# Side-chain swaps in a minibinder against ADP-ribosylation factor

The target, ADP-ribosylation factor: MGSWLSKLLGKKEMRILMVGLDAAGKTSILYKLKLGEIVTTIPTIGFNVETVEYKNISFTVWDVGGQDKIRPLWRHYYQNTQAIIFVVDSNDRDRIGEAREELMKMLNEDEMRNAILLVFANKHDLPQAMSISEVTEKLGLQTIKNRKWYCQTSCATNGDGLYEGLDWLADNLK

The starting binder, 77 residues long: DPGGHPVTVLLRELAKQNKKFKSAEEIKKIMKKEFEKMVEEYKKENGGKLSEDEKRNIDMIYDEISIAADMYYVLTQ

Backbone model:
């Protein structure tokens, strides 16, 4: 029980909020980053908190999903969030406009003004997936001002791009 | 090593009690008490002291417990 705390307490903790539309692959990304070590899900709740260890940094990732009734609650804790990971389905041209709306709503929160933005253009392995340039354009990332952002293609199934994204976070968080 | 973030471990143990809680504050009290036991066990294994970095990280986990307890209460009503 106490020995697992040593993995967390000896490292700089970085609080990260992971968001995106349902089915974009948020849980699959967490699973792959944990190297298949995801603990048993808690059946009665719809959010996950996981620790990802990378480059002597402990990333605490809050996957809060789209649970409308808890959204007001996690807004009160936004000021403790240092980065946003936004996960988008690169193969879903029908919903990328909706994804843009959700992303911009999040970025306009005053409490989020200091958070850097990592976008995973996920499911990039699919044959019809949008290019990174197309995702960047359709999400409007180039309109973002006064915020560091980066868009990384990813495939949660095989892990492609995930550690490159974490590299960017590690390099750009304090 | 149970793995996972302390919040996840504590919520899993809480869910095993299989009861309705009267308030988010009741949940916070239970989770914080259990985390305190984990911290005391860690201190025993590591010379009875906490570094300033360790204290800071523990304080951050207490804050995260408070957030998670509020969410758990709302989601289980």

The site centres on a hydrophobic target surface formed by I45, F47, V49, W62, I70, L73 and Y77. Beside it lie the target's charged E13 and R15 and its N-terminal helix, which presents W4, L5, L8 and L9. The binder's opening loop and helix 1 sit around target V49, helix 2 meets the N-terminal helix, and helix 3 runs from target L9 to I70.

Every structure and binding effect described here is computed, not measured. Each design is compared with its parent, the best design so far, and swaps are always in the binder.

Design 1. D1E with E45D leaves predicted affinity about the same. D1 at the binder's tip and E45 in helix 2 only graze the target's N-terminal helix, and neither replacement holds a steady contact, so there is probably little to lose.

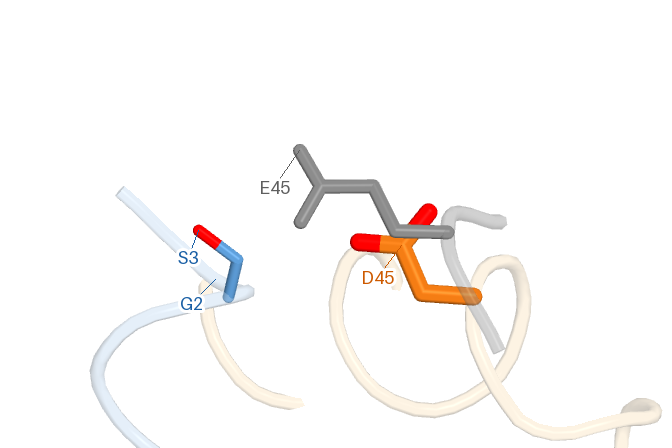
E45D beside target G2 and S3, with the old side chain gray, the new one orange and target residues blue. Only one of the repeated predictions is pictured each time, with dashes for its possible hydrogen bonds; some don't hold up in repeat predictions, and the text doesn't count them.

Design 2. A15L with N57R ranks better and becomes the parent. In helix 1, leucine reaches target I42 and I45, where alanine only brushed I42. In helix 3, arginine hydrogen-bonds to the target backbone, as asparagine did, and also lies against target L9 and E13. Both longer side chains plausibly bury more surface, though their shares cannot be separated.

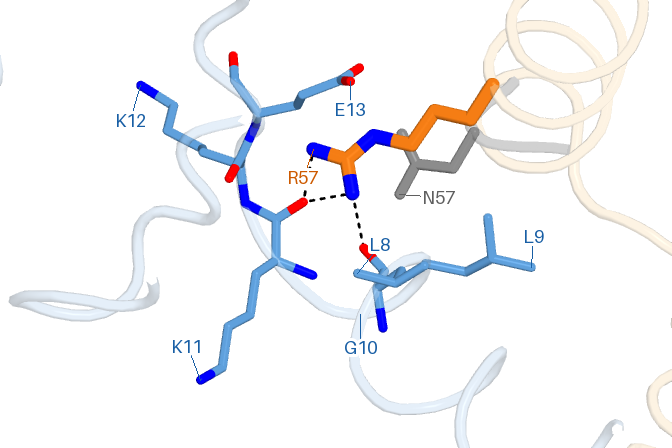
N57R with target residues L8 through E13.

Design 3. The predicted effect of E54K with D63E, both in helix 3, is neutral, and the parent stays. Lysine rests on target L9 just as glutamate did. Binder E63 gains a hydrogen bond to target N80, while binder R12 loses one to target T40.

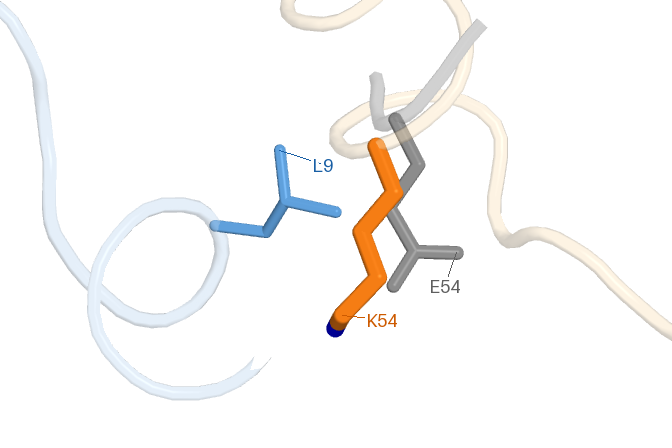
E54K next to target L9.

Design 4. H5W with V7W ranks far worse. In the parent, H5 in the opening loop and V7 in helix 1 both sit on target V49, with H5 also touching target E50 and T60. Two tryptophans may be too bulky here, but the variant cannot be placed reliably enough to tell.

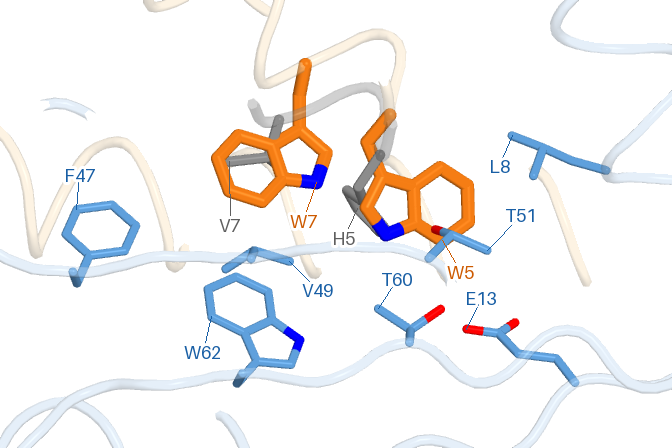
H5W and V7W among target residues including F47, V49, T51 and T60.

Design 5. Y42V with D53L ranks level with the parent and is not kept. Valine in helix 2 touches the same target L5, S6 and L9 as tyrosine, suggesting that the ring is dispensable. In helix 3, leucine reaches target G10, where aspartate had no steady partner.

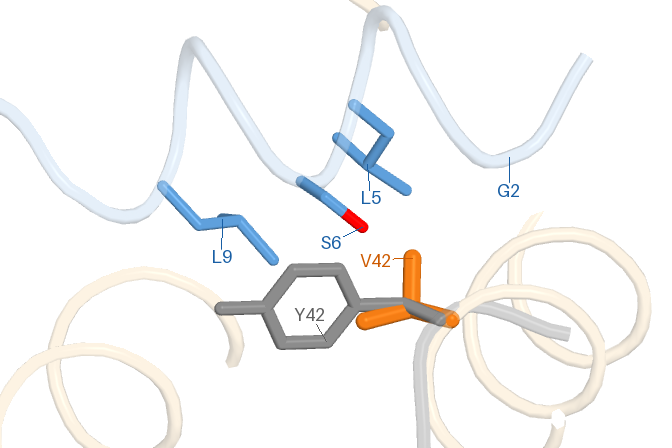
Y42V facing target G2, L5, S6 and L9.

Design 6. With R57E and M60Y in helix 3, predicted affinity falls. Glutamate cannot donate arginine's hydrogen bonds to the backbone of target L8 and K11, and it brings a like charge near target E13. Tyrosine keeps methionine's contact with target R15 but loses target N80. Either swap could contribute.

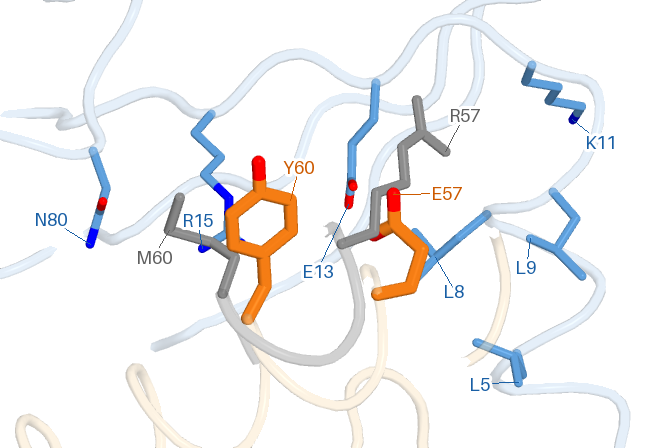
R57E and M60Y with target residues including L8, K11, E13, R15 and N80.

Design 7. V7I with M71L underperforms in silico. Isoleucine still touches target V49, and leucine in helix 3 keeps methionine's target partners F47, W62, I70 and L73 while adding Y77. These contacts do not explain the loss, though flexible methionine may fit the hollow better than branched leucine.

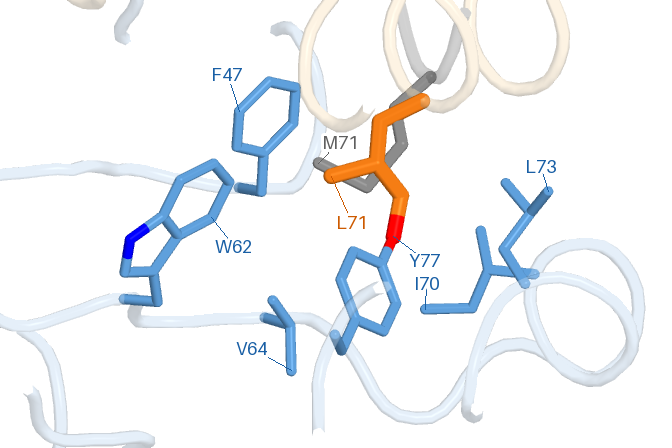
M71L amid target F47, W62, V64, I70, L73 and Y77.

Design 8. G4E with E64I has a strongly negative predicted effect, and no dependable binding mode emerges. In the parent, loop residue G4 lies near target E50, and E64 in helix 3 rests on target W62. A new charge in the loop or a β-branched residue in the helix might be responsible.

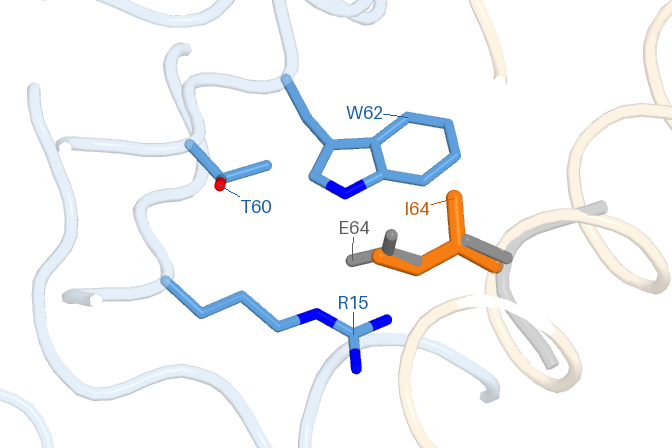
E64I near target R15, T60 and W62.

Design 9. L11A, D70E and L75R together make predicted affinity fall sharply. Alanine gives up leucine's packing from helix 1 onto target I45 and F47. At the end of helix 3, arginine hydrogen-bonds to target Q67 but also leaves F47. Binder position 70 touches target L73 either way, so lost hydrophobic packing seems the likelier cause.

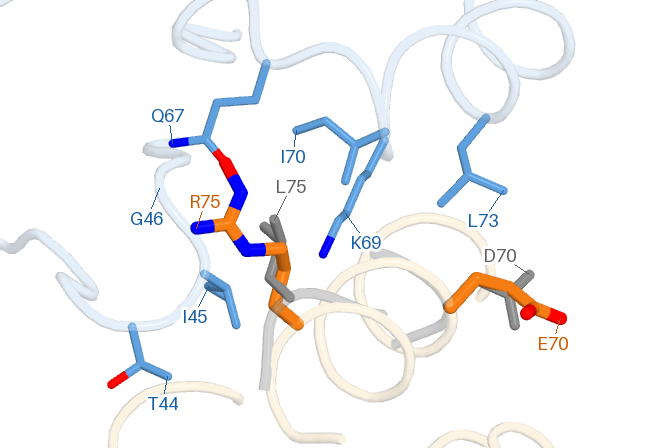
L75R and D70E with target residues including I45, Q67, I70 and L73.

Design 10. H5L with L75I ranks far worse. Leucine in the loop trades target E50 for T51. Isoleucine keeps target F47 and I70 and adds I45, but loses G46, Q67 and K69. Both new residues are hydrophobic, which suggests that shape, or histidine's polarity, matters too.

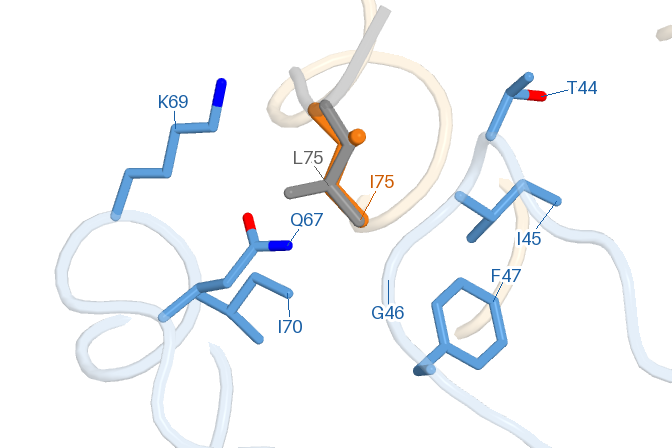
L75I with target residues including G46, F47, Q67, K69 and I70.

Design 11. For G4S with R57N, the predicted effect is negative. Serine, like glycine, only skims the target here. The restored asparagine still hydrogen-bonds to the target backbone but no longer reaches target E13, hinting that arginine's length and charge are useful.

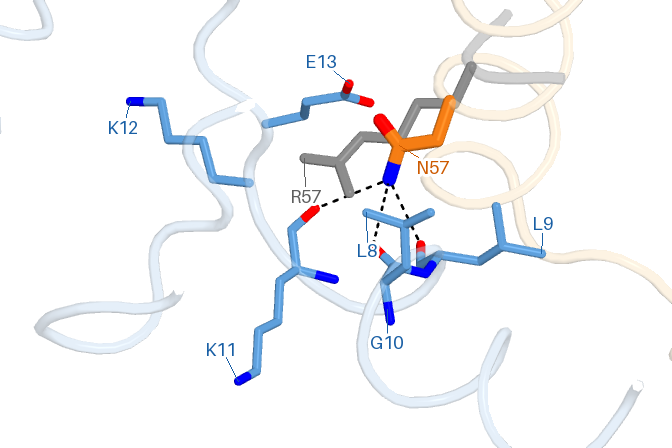
R57N alongside target L8 through E13.

Design 12. R57V with I67Y, both in helix 3, underperforms in silico. Valine touches target L5 and L8, but its side chain cannot replace arginine's hydrogen bonds. Tyrosine keeps isoleucine's contact with target Y77 and exchanges target W74 for W62. This is the third losing design to remove R57, though each carries a second swap.

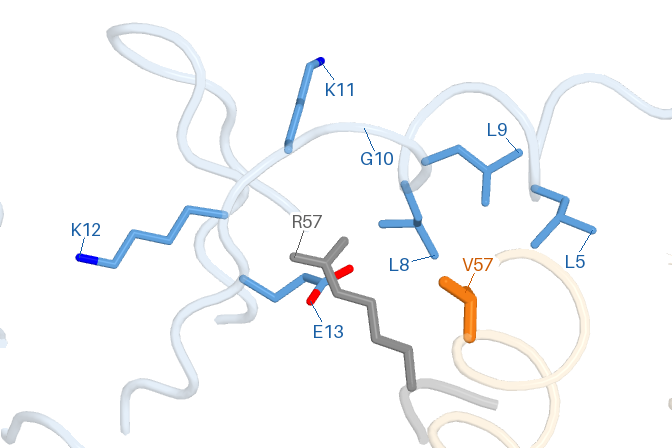
R57V with target L5 and L8 through E13.

Design 13. With D1S, D53L and E64Y, predicted affinity rises, and all three carry forward. Tyrosine replaces a like charge near target E13 with a hydrogen bond to it, and covers target T60 as well as W62. Leucine gains contact with target G10 and K11, while serine drops aspartate's contacts with target W4 and K7. Relief of repulsion is a plausible reason, but no swap is tested alone.

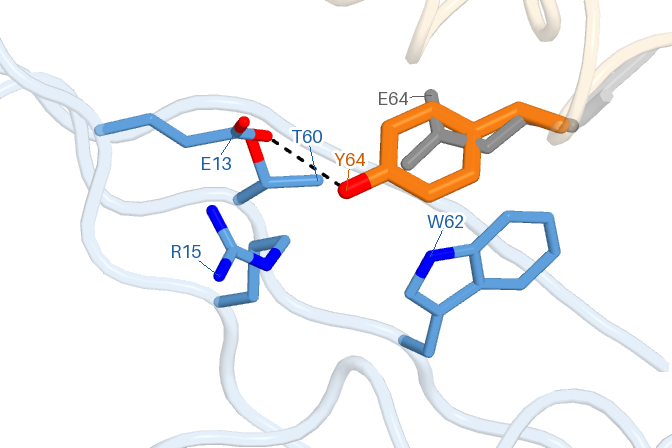
E64Y among target E13, R15, T60 and W62.

Design 14. Y42V with E54K outperforms the parent in silico and replaces it. Valine again preserves tyrosine's contacts. Lysine stays on target L9, adds target G10 and hydrogen-bonds to target S6, as binder N46 now does too. Each swap appeared in a neutral design earlier, so the gain may depend on their pairing or on the newer parent.

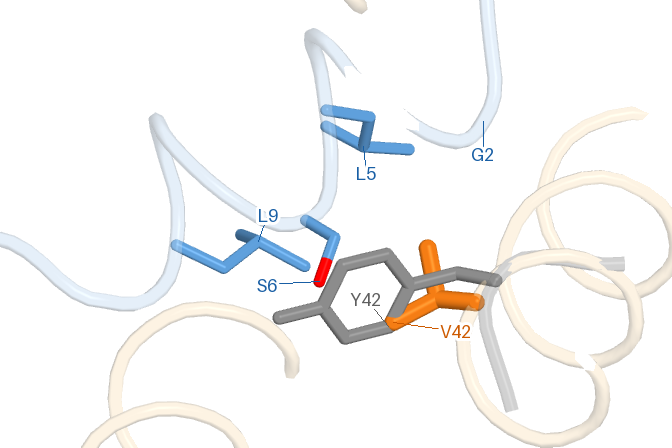
Y42V against target G2, L5, S6 and L9.

Design 15. The predicted effect of G4S with D63E is positive, and both are kept. Where glycine made only glancing contact, serine hydrogen-bonds to target E50 and, through its backbone, to target W4. The backbone of binder H5 also bonds to E50. Position 63 has no steady contact before or after, so the loop is the likelier source, although serine made no such bonds in design 11.

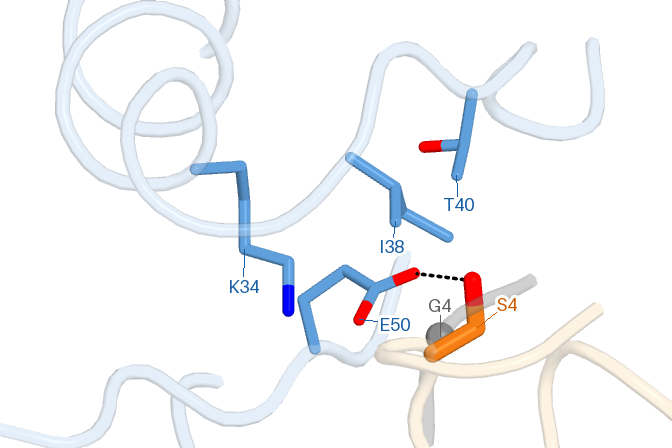
G4S near target K34, I38, T40 and E50.

Design 16. S4Q, L11T and Y64L together rank far worse. Glutamine loses serine's hydrogen bonds, and threonine keeps target I45 but not F47. Leucine stays on target W62 and Y77 but lacks the hydroxyl that bonded to target E13. With three sites changed, the loss cannot be assigned to one.

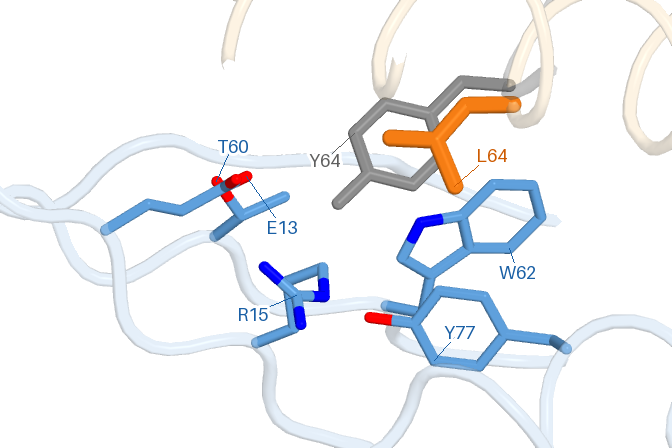
Y64L with target E13, R15, T60, W62 and Y77.

Design 17. L53P with Y72F lowers predicted affinity. Proline loses leucine's contact with target G10 and K11 and may alter the start of helix 3. Phenylalanine sits on target I45 as tyrosine did, so proline is the more probable cause.

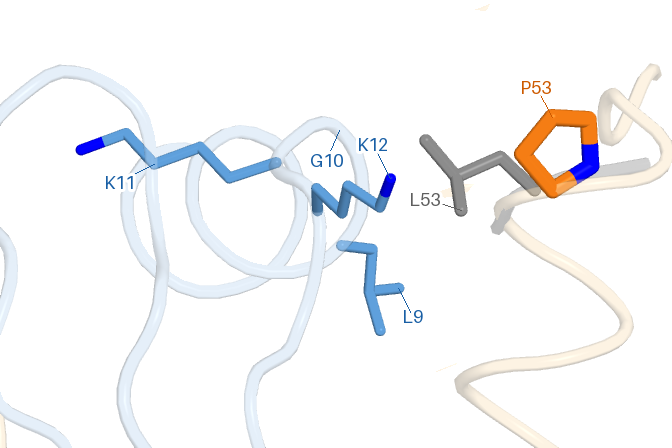
L53P beside target L9, G10, K11 and K12.

Design 18. R12P with M71K underperforms badly in silico, leaving no trustworthy model of the complex. Proline removes the side chain that hydrogen-bonds to target T40 and T41, and probably disrupts helix 1. Lysine would bury a charge where methionine lies among target F47, W62, V64, I70, L73 and W74.

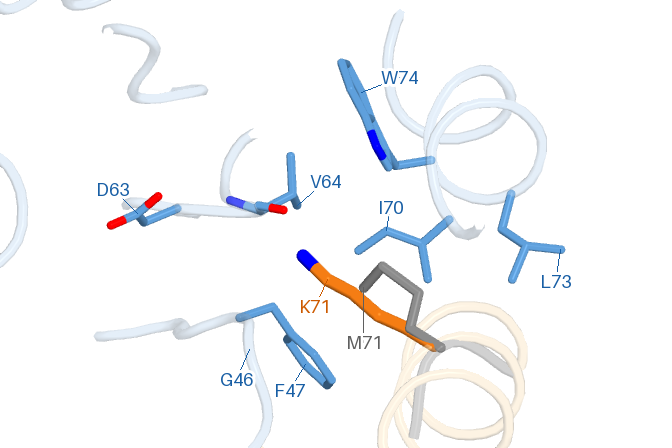
M71K laid onto the parent's pose, with target residues including F47, V64, I70, L73 and W74.

The best overall is design 15, which ranks far better than the start and has a confidently predicted interface. It carries D1S, G4S, A15L, Y42V, D53L, E54K, N57R, D63E and E64Y.

Its sequence: SPGSHPVTVLLRELLKQNKKFKSAEEIKKIMKKEFEKMVEEVKKENGGKLSELKKRRIDMIYEYISIAADMYYVLTQ

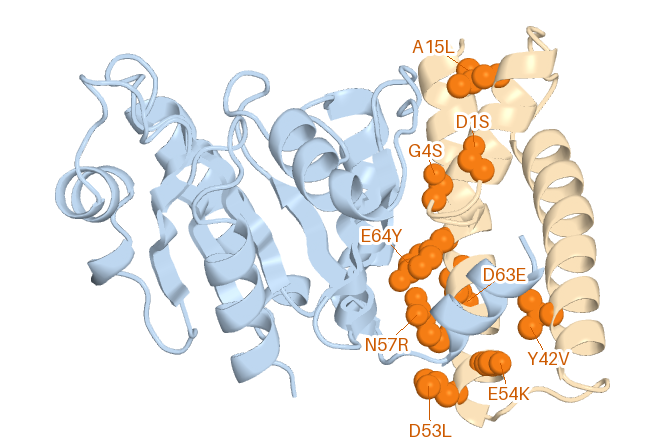
The final complex, with the target pale blue, the binder pale orange and side chains that differ from the start as orange spheres.

The predictions favor a binder that covers the surface around target F47 with closely fitted hydrophobic side chains: leucine at binder positions 11 and 75, methionine at 71, and leucine at 15 reaching target I45. Near target E13 they favor side chains that both pack and donate hydrogen bonds, namely arginine at 57 and tyrosine at 64. Along the target's N-terminal helix, the preferred binder combination is V42, L53 and K54. In the opening loop, serine at 4 and histidine at 5 suit target E50.

The predictions disfavor acidic residues facing target E13, large aromatics at binder positions 5 and 7, smaller residues at 11, charges at 71 or 75, and proline at 12 or 53. Even the conservative M71L and L75I appear in losing designs. Because every design combines swaps, each single-position preference remains an inference.